# Nanobody substitutions at the interface with a DUF4440 domain-containing protein

The target was a DUF4440 domain-containing protein: MSLLEAERALQAAQRGGDVSALEELLHPRCVGVGPDGSVFSKDDDLEGYRSGLLQITRLEEESLDVQEDALSGVTRLVAAVDAIQGGTAVSARLTYTRLWVRAGESWRVLAATLAPASEPA

The starting nanobody, numbered sequentially along its chain, was: EVQLVESGGGLVQPGGSLRLSCAASGFTLSDSSISWVRQAPGKGLEWIGRISGFGITKYNPSLKSLVTISRDNSKNTLYLQMNSLRAEDTATYYCARLVFGIFRTYDIWGQGTTVTVSS

The two are predicted to dock like this:
């Protein structure tokens, strides 16, 4: 599995709320930082999907940059995201920066940041 | 129909202990992260700690030695044990359901239970 394929599998899992796919794509010690500076673990991220309280209603890839090395890689995604969180509609244009590590023939996210997207032009 | 209800507040002397309860209805506690949060009179909200759906607890480092969060799934109720209470622990105590998503949000709050620490 290429890193590009893993990144897009993760996007599809987020759109579908596919907890089984997310569990396989996220490293057990994954740590993330949200656009409000909040820190979340793998369990924090999965709980939103498992409970049904987080529903991604749109995740539109606007750009994607992939830097794949043998054992690690970085993806940078700019996406337009719509979601329902606890019954409240949320929209944001976000940059996801993800650090991936290889796990056998697959990839797992070890760290991620989510930031509001800034366009240079 | 989804509710959190705190109870167990009251007047306690300095150095005392108190256990607060948070009863959930309309949803199962083991499916969600719940935080305890307090607000002293005239102050902002202070996060005390949380328990995840799987029972993993995390605490505000400044309060970690003074508080314990636990859950009884058969009663769909979580607890906050507070020890060595001081006047600065006087506050309204809330439980709130945490939703992790794009932004970290609390979608359901209890009405709160008031603890007064006074001699």
């Amino acid at each position: 599995m290429s890193l590009l394929e893993a990144e897009r599998a993760l996007q599809a899992a987020q759109r579908g709320g596919d907890v089984s796919a997310l569990e396989e794509l996220l490293h057990p010690r994954c740590v993330g930082v949200g656009p409000d500076g909040s820190v979340f673990s793998k369990d924090d991220d999965l709980e939103g999907y498992r409970s049904g309280l987080l529903q991604i209603t749109r995740l539109e890839e606007e750009s994607l940059d992939v830097q794949e090395d043998a054992l690690s890689g970085v993806t940078r995604l700019v996406a337009a995201v719509d979601a329902i969180q606890g019954g409240t509609a949320v929209s944001a244009r976000l940059t996801y920066t993800r650090l991936w590590v290889r796990a056998g023939e697959s990839w797992r996210v070890l760290a991620a940041t989510l930031a509001p997207a800034s366009e240079p032009a | 129909e989804v509710q959190l209800v705190e109870s167990g507040g009251g007047l306690v002397q300095p150095g005392g202990s108190l256990r607060l309860s948070c009863a959930a209805s309309g949803f199962t506690l083991s499916d969600s992260s719940i935080s305890w949060v307090r607000q002293a009179p005239g102050k902002g909200l202070e996060w005390i700690g949380r328990i995840s759906g799987f029972g993993i607890t995390k605490y505000n480092p400044s309060l970690k030695s003074l508080v314990t969060i636990s859950r009884d799934n058969s009663k769909n109720t979580l607890y906050l044990q507070m020890n060595s209470l001081r006047a600065e622990d006087t506050a309204t105590y809330y439980c709130a359901r945490l939703v992790f998503g794009i932004f970290r949000t609390y979608d359901i709050w209890g009405q709160g239970t008031t603890v007064t620490v006074s001699s």

All structures and binding effects here were predicted by a model, and experiments might show something different.

## The CDR1 rim and the flanks of CDR3

The first variant, D31Y in CDR1, was predicted to be harmful relative to the starting design, its parent. Asp31 had only grazed the target's Glu47 and Ser51, and the tyrosine variant could not be placed reliably on the target. Such light contacts did not explain the loss.

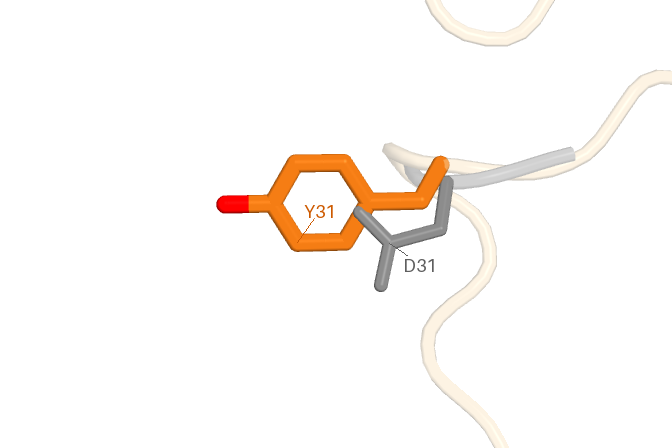
D31Y is laid onto the parent's pose, old side chain gray and new one orange, with no target residue (blue elsewhere) near enough to draw. Throughout, dashed lines are the polar contacts of just the one model drawn; only those that persist from model to model count as bonds in the text.

R104D, in CDR3, was also predicted to be harmful. Arg104 had made a backbone hydrogen bond to the target's Asp36 and rested against its Ser38. The new contacts were uncertain, but a negative side chain near Asp36 may have been repelled.

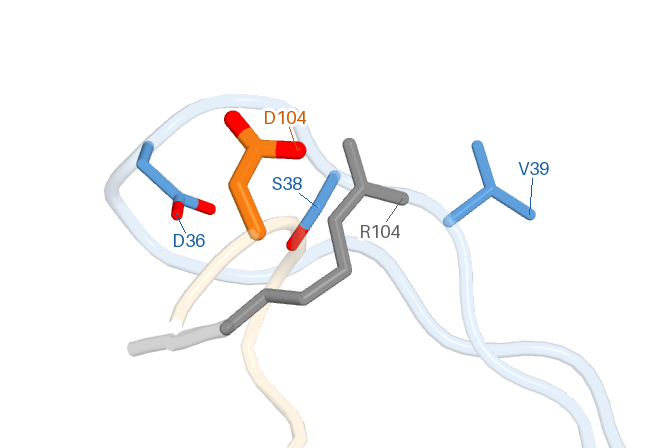
R104D is overlaid on the parent's pose beside target Asp36, Ser38 and Val39.

At the base of CDR3, R97Q came out as harmful in the prediction. Arg97 had lain against the target's Leu53. Glutamine offers a shorter stretch of hydrocarbon and perhaps covered that leucine less well, though no dependable pose was available to confirm it.

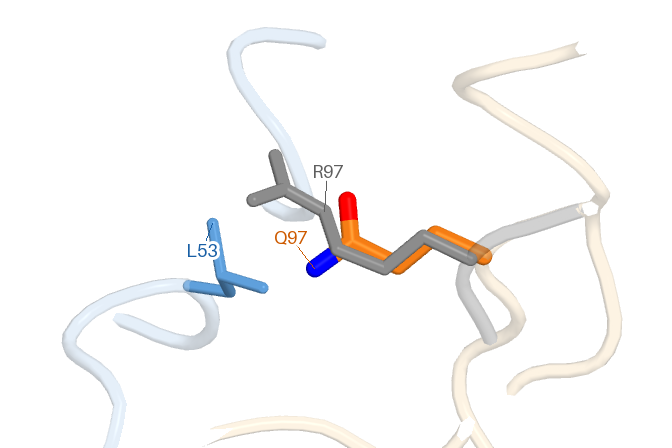
R97Q is shown on the parent's pose with target Leu53.

## The CDR3 tip and CDR2

The model rated F103R, in CDR3, harmful. Phe103 had nestled against the target's Pro35, Asp36 and Val90, with a backbone hydrogen bond to its Gln85. The variant's placement was unresolved, but a flexible, charged side chain was plausibly a poor replacement for a flat ring between proline and valine.

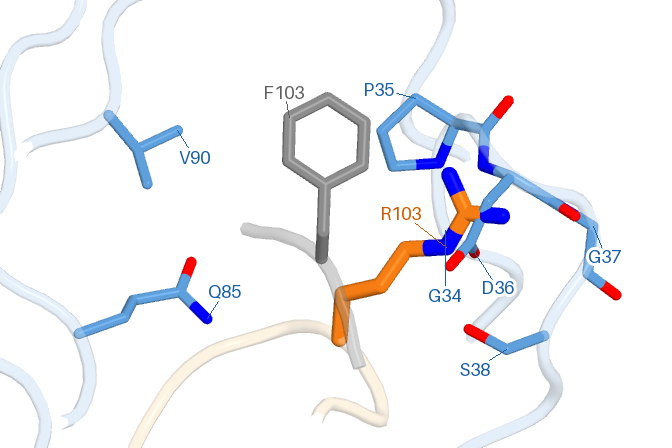
F103R is laid onto the parent's pose near target Pro35, Asp36, Gln85 and Val90.

Combining G53L in CDR2 with G101A in CDR3 was predicted to be harmful. Gly53 had formed a backbone hydrogen bond to the target's Glu47, while Gly101 had brushed target Leu54 and Gln85. No trustworthy pose emerged. Glycine permits tight turns and close approaches, so either added side chain could have disturbed its loop.

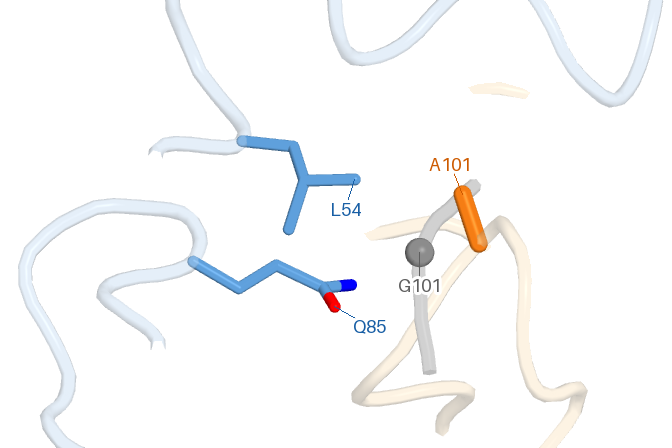
G101A is shown with target Leu54 and Gln85.

The CDR3 pair F100K and F103N was likewise computed to be harmful. Phe100 had leaned on the target's Phe40 and Asp44, and Phe103 on its Pro35, Asp36 and Val90. Exchanging both rings for polar side chains probably cost nonpolar packing, but the new geometry was unclear and the effects could not be separated.

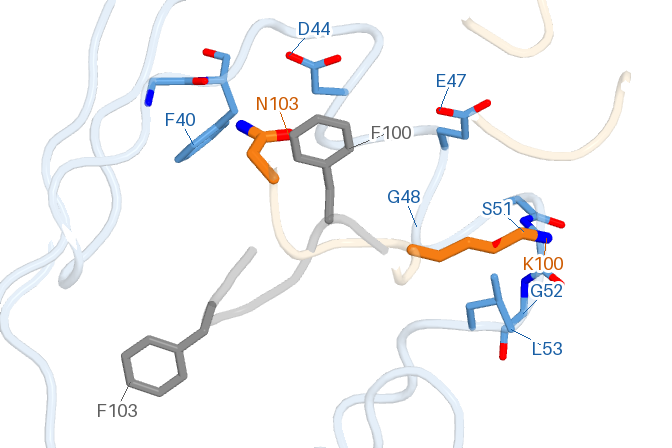
F100K and F103N are overlaid on the parent's pose, with target residues including Phe40, Asp44 and Glu47.

For R50P in CDR2, the predicted effect was harmful. The binder's Arg50 had formed a salt bridge with Asp44 on a target helix. The variant could not be positioned with confidence, but proline has no charge to sustain that bridge and may also have strained the backbone.

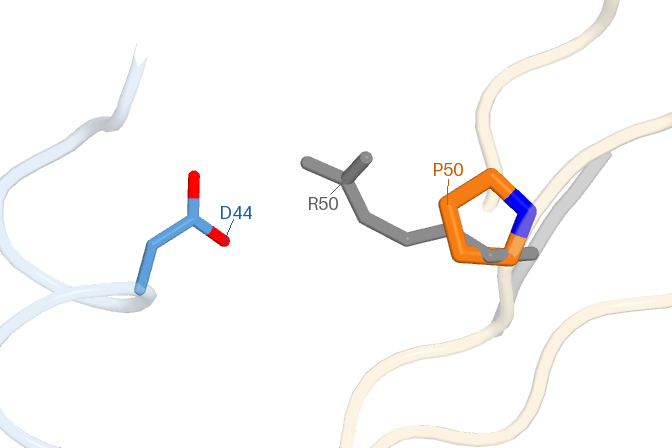
R50P is shown on the parent's pose with target Asp44.

G53R together with F100K was predicted to be harmful. The parent had used the Gly53 backbone to bond to target Glu47, and Phe100 to cover target Phe40 and Asp44. The replacement contacts were unknown. Positive charges might seem suited to this acidic helix, but crowding or loss of the ring may have outweighed any attraction.

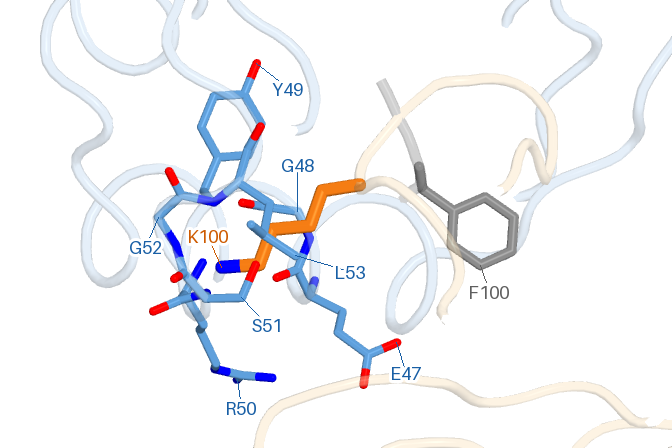
F100K is laid onto the parent's pose beside the target stretch from Glu47 to Leu53.

F100Y was predicted to be harmless, leaving the design about level with the parent. Tyr100 kept the ring's contacts with the target's Phe40 and Asp44 and added a hydrogen bond to that aspartate. The bond may merely have repaid the cost of taking the hydroxyl out of water. The substitution was not carried forward.

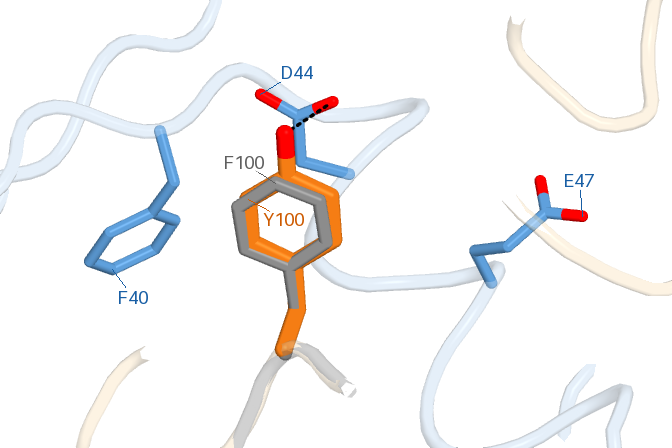
F100Y is shown with target Phe40, Asp44 and Glu47.

Another aromatic exchange, F103W, was harmful according to the model. Phenylalanine had fitted against the target's Pro35, Asp36 and Val90, whereas the tryptophan variant found no convincing pose. Aromatic character alone was apparently insufficient, and the fused rings may have been too large.

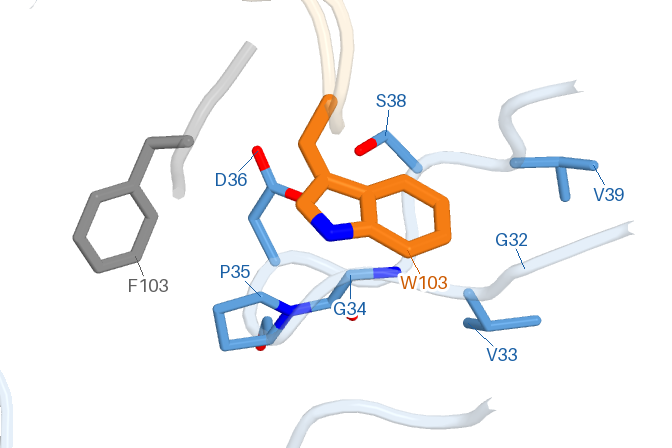
F103W is overlaid on the parent's pose near target Gly34, Pro35, Asp36 and Ser38.

## CDR1 and the CDR3 residues facing target Val90

A variant carrying S32G in CDR1 and I102R in CDR3 was predicted to be harmful. Ser32 had only skimmed the target's Glu47 and Leu53. Ile102 had sat against the target's Val81 and Val90, with a backbone hydrogen bond to its Gln85. With the new pose uncertain, a charge among the valines and a looser CDR1 were both possible causes.

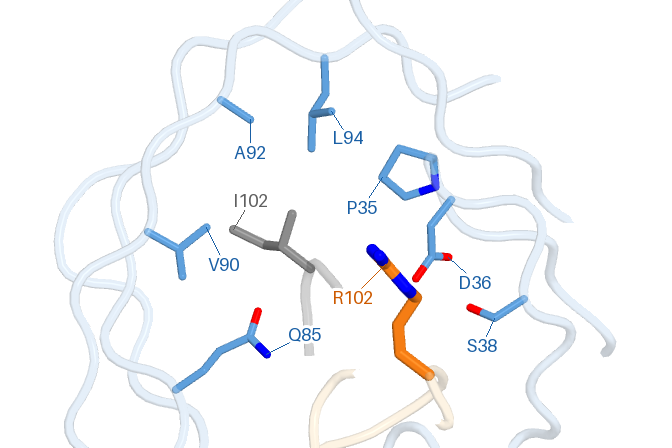
I102R is shown on the parent's pose near target Gln85, Val90, Ala92 and Leu94.

Pairing D31E with I102T also had a harmful predicted effect. Glutamate kept the negative charge that Asp31 had held near target Glu47, and threonine put a hydroxyl where Ile102 had met the target's valines. Weaker nonpolar contact was a reasonable suspect, but the complex was poorly defined and neither substitution was tested alone.

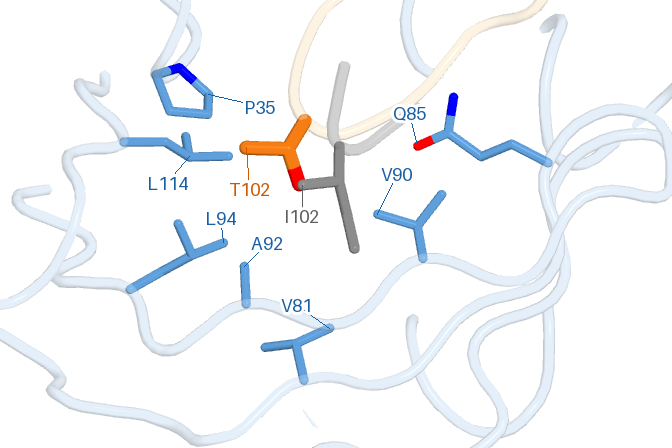
I102T is laid onto the parent's pose near target Val81, Gln85 and Val90.

The single substitution S32R was predicted to be harmful. Ser32 had made only glancing contact with the target's Glu47 and Leu53, and the arginine variant had no reliable placement. The contacts offered no clear explanation.

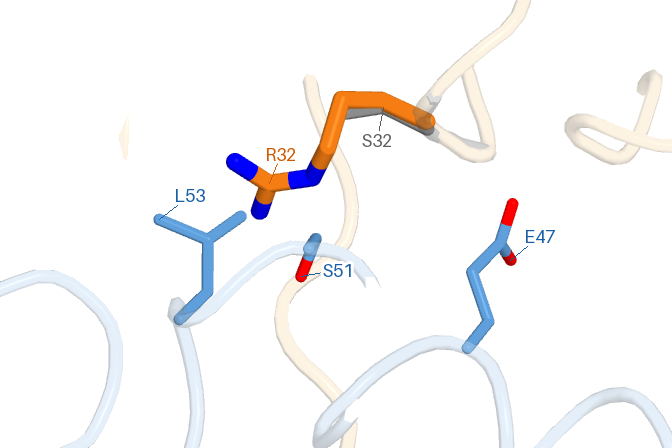
S32R is overlaid on the parent's pose with target Glu47, Ser51 and Leu53.

Back in CDR3, the model judged F103L harmful. Leucine is nonpolar like phenylalanine but lacks the flat face that had met the target's Pro35, Asp36 and Val90. Although its contacts were unresolved, the result suggested that shape mattered as well as hydrophobicity.

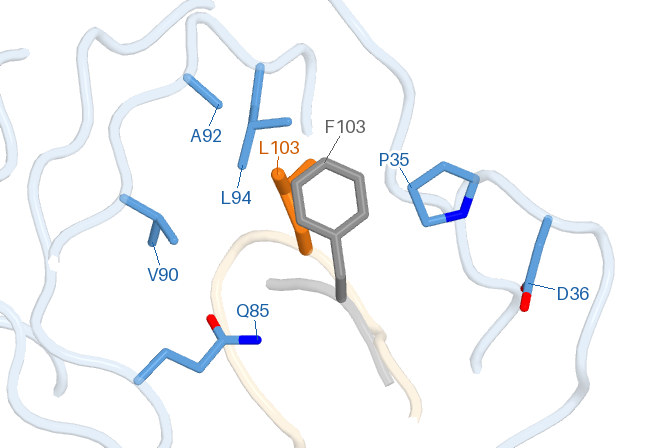
F103L is shown with target residues including Pro35, Asp36, Gln85 and Val90.

F103T was predicted to be harmful too. Small, branched threonine probably could not span the target surface from Pro35 to Val90 as the ring had, and the variant's pose was doubtful. The starting design remained the parent.

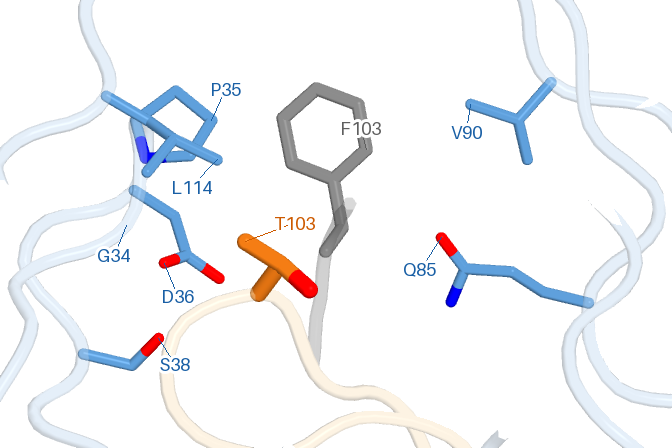
F103T is laid onto the parent's pose near target Pro35, Asp36 and Val90.

D31N, in CDR1, was predicted to be very helpful, and this variant became the parent. Like aspartate, Asn31 only grazed the target's Glu47 and Ser51, and elsewhere the binder's Phe100 lost contact with target Phe40. The contacts therefore did not explain the large gain. Removing a negative charge near Glu47 may have eased repulsion. Tyrosine had removed that charge too, so the benefit presumably also depended on avoiding a bulky ring.

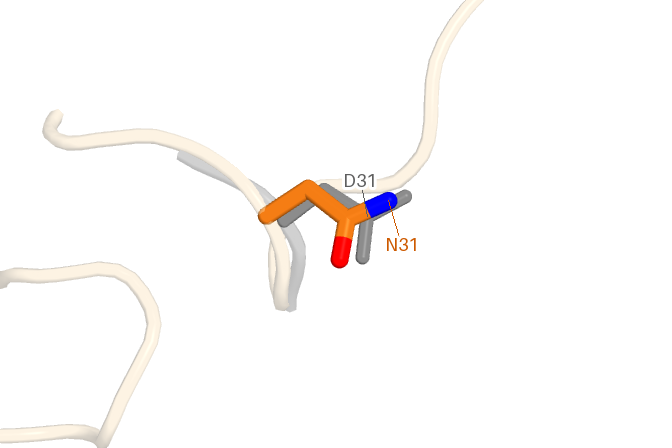
D31N is shown with no target residue close enough to draw.

## CDR2 and its neighbouring loops

Made on the Asn31 parent, F54R in CDR2 was predicted to be helpful and was carried forward. Phe54 had rested against Asp43 and Arg50 of the target helix. Arg54 instead formed a salt bridge with Asp43, while coming close to the like charge of the target's Arg50. The attraction apparently outweighed that repulsion.

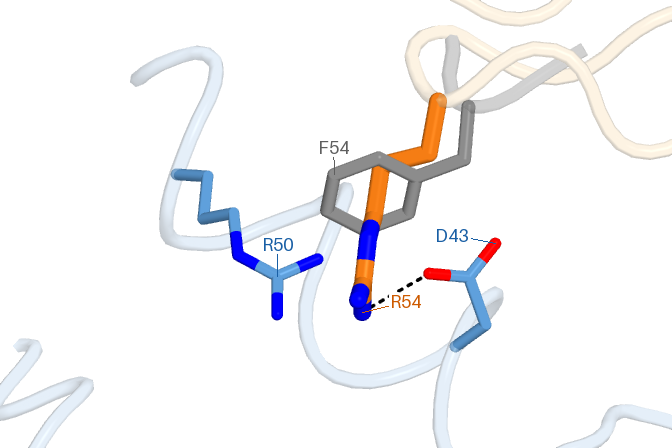
F54R is shown with target Asp43 and Arg50.

N31R and F103Y together were helpful in the prediction, and both passed into the parent. Where Asn31 had made only light contact, Arg31 hydrogen-bonded to the backbone of the target's Arg50. In the previous parent, Phe103 had packed against target Pro35 alone, while Tyr103 also reached target Asp36 and Val90 and kept the backbone hydrogen bond to Gln85.

Elsewhere, the binder's Arg54 gained packing against target Arg50, and its Val99 against target Gly86. Binder Ile102 lost contact with target Val81, and binder Thr105 lost a hydrogen bond to target Gln85. The gain could have come from arginine's reach, tyrosine's fit or both.

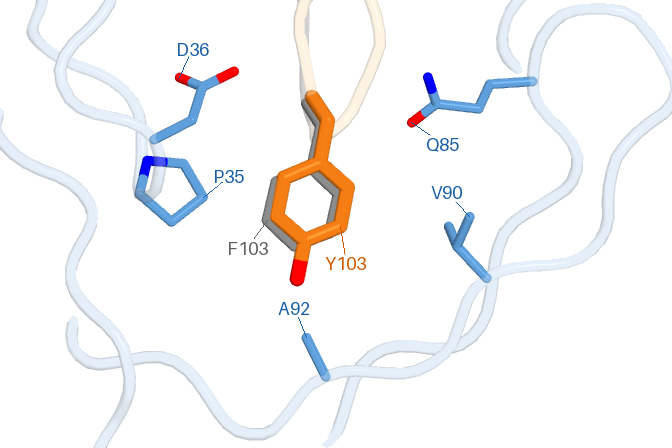
F103Y is shown with target Pro35, Asp36, Gln85, Val90 and Ala92.

The CDR3 combination of G101S and R104G was predicted to be very harmful and was not kept. Gly101 had lightly touched the target's Leu54 and Gln85. Arg104 had made a backbone hydrogen bond to target Asp36, lain against Ser38 and bonded to the backbone of Val39. No credible pose was obtained. Losing arginine's hold on that target strand may have been costly, although serine could also have distorted the turn.

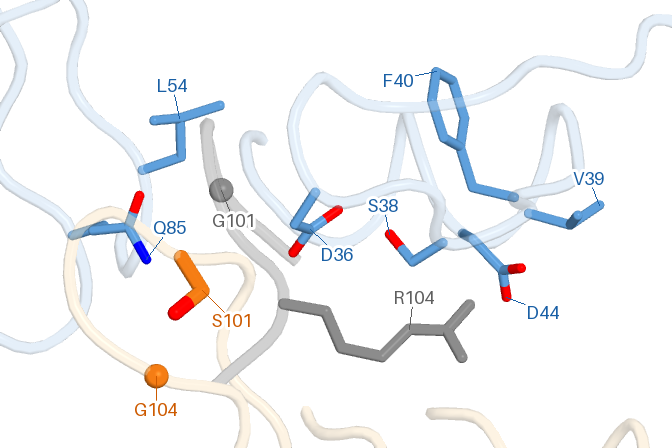
R104G and G101S are overlaid on the parent's pose near target Asp36, Ser38, Val39, Leu54 and Gln85.

## The interface as a whole

The best design carried D31R (by way of asparagine), F54R and F103Y. It was predicted to bind far better than the start, with a confidently modelled interface.

Its sequence was: EVQLVESGGGLVQPGGSLRLSCAASGFTLSRSSISWVRQAPGKGLEWIGRISGRGITKYNPSLKSLVTISRDNSKNTLYLQMNSLRAEDTATYYCARLVFGIYRTYDIWGQGTTVTVSS

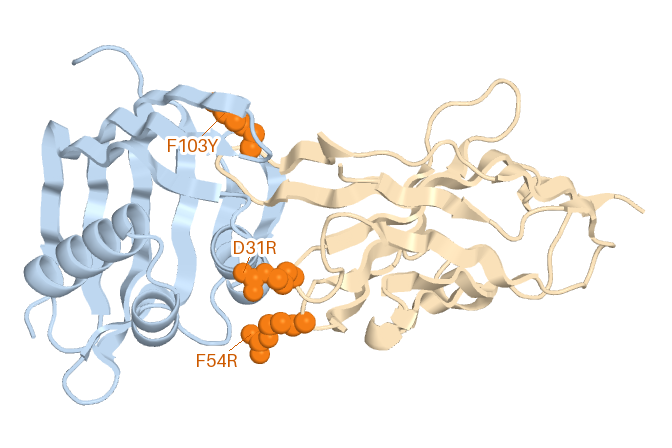
The final complex is shown with the target pale blue, the binder pale orange and the side chains that differ from the start as orange spheres.

Along the target's acidic helix, the predictions favored positive and hydrogen-bonding groups in specific places. The binder's Arg50 paired with target Asp44 and its Arg54 with target Asp43, while its Ser33 and Gly53 bonded to target Glu47. Binder Ser52 and Ile56 also met Asp43. Binder position 31 did better with asparagine than with aspartate or tyrosine, and arginine was favored there in combination with Tyr103.

In CDR3, they favored Arg97 and Val99 against target Leu53, phenylalanine or tyrosine at 100, and Arg104 beside target Asp36 to Val39. Ile102 and a single six-membered aromatic ring at 103 covered target Val90, with backbone hydrogen bonds to target Gln85.

The predictions argued against removing the binder's arginines at 50, 97 or 104, and against tryptophan or a nonaromatic side chain at 103. Replacing Gly53 or Gly101, or putting lysine at 100 or a polar residue at 102, was disfavored too, though seen only in paired substitutions. Extra positive charge was not enough in itself, as S32R showed: the favored designs placed it where it had a specific partner and left the nonpolar contacts of CDR3 largely intact.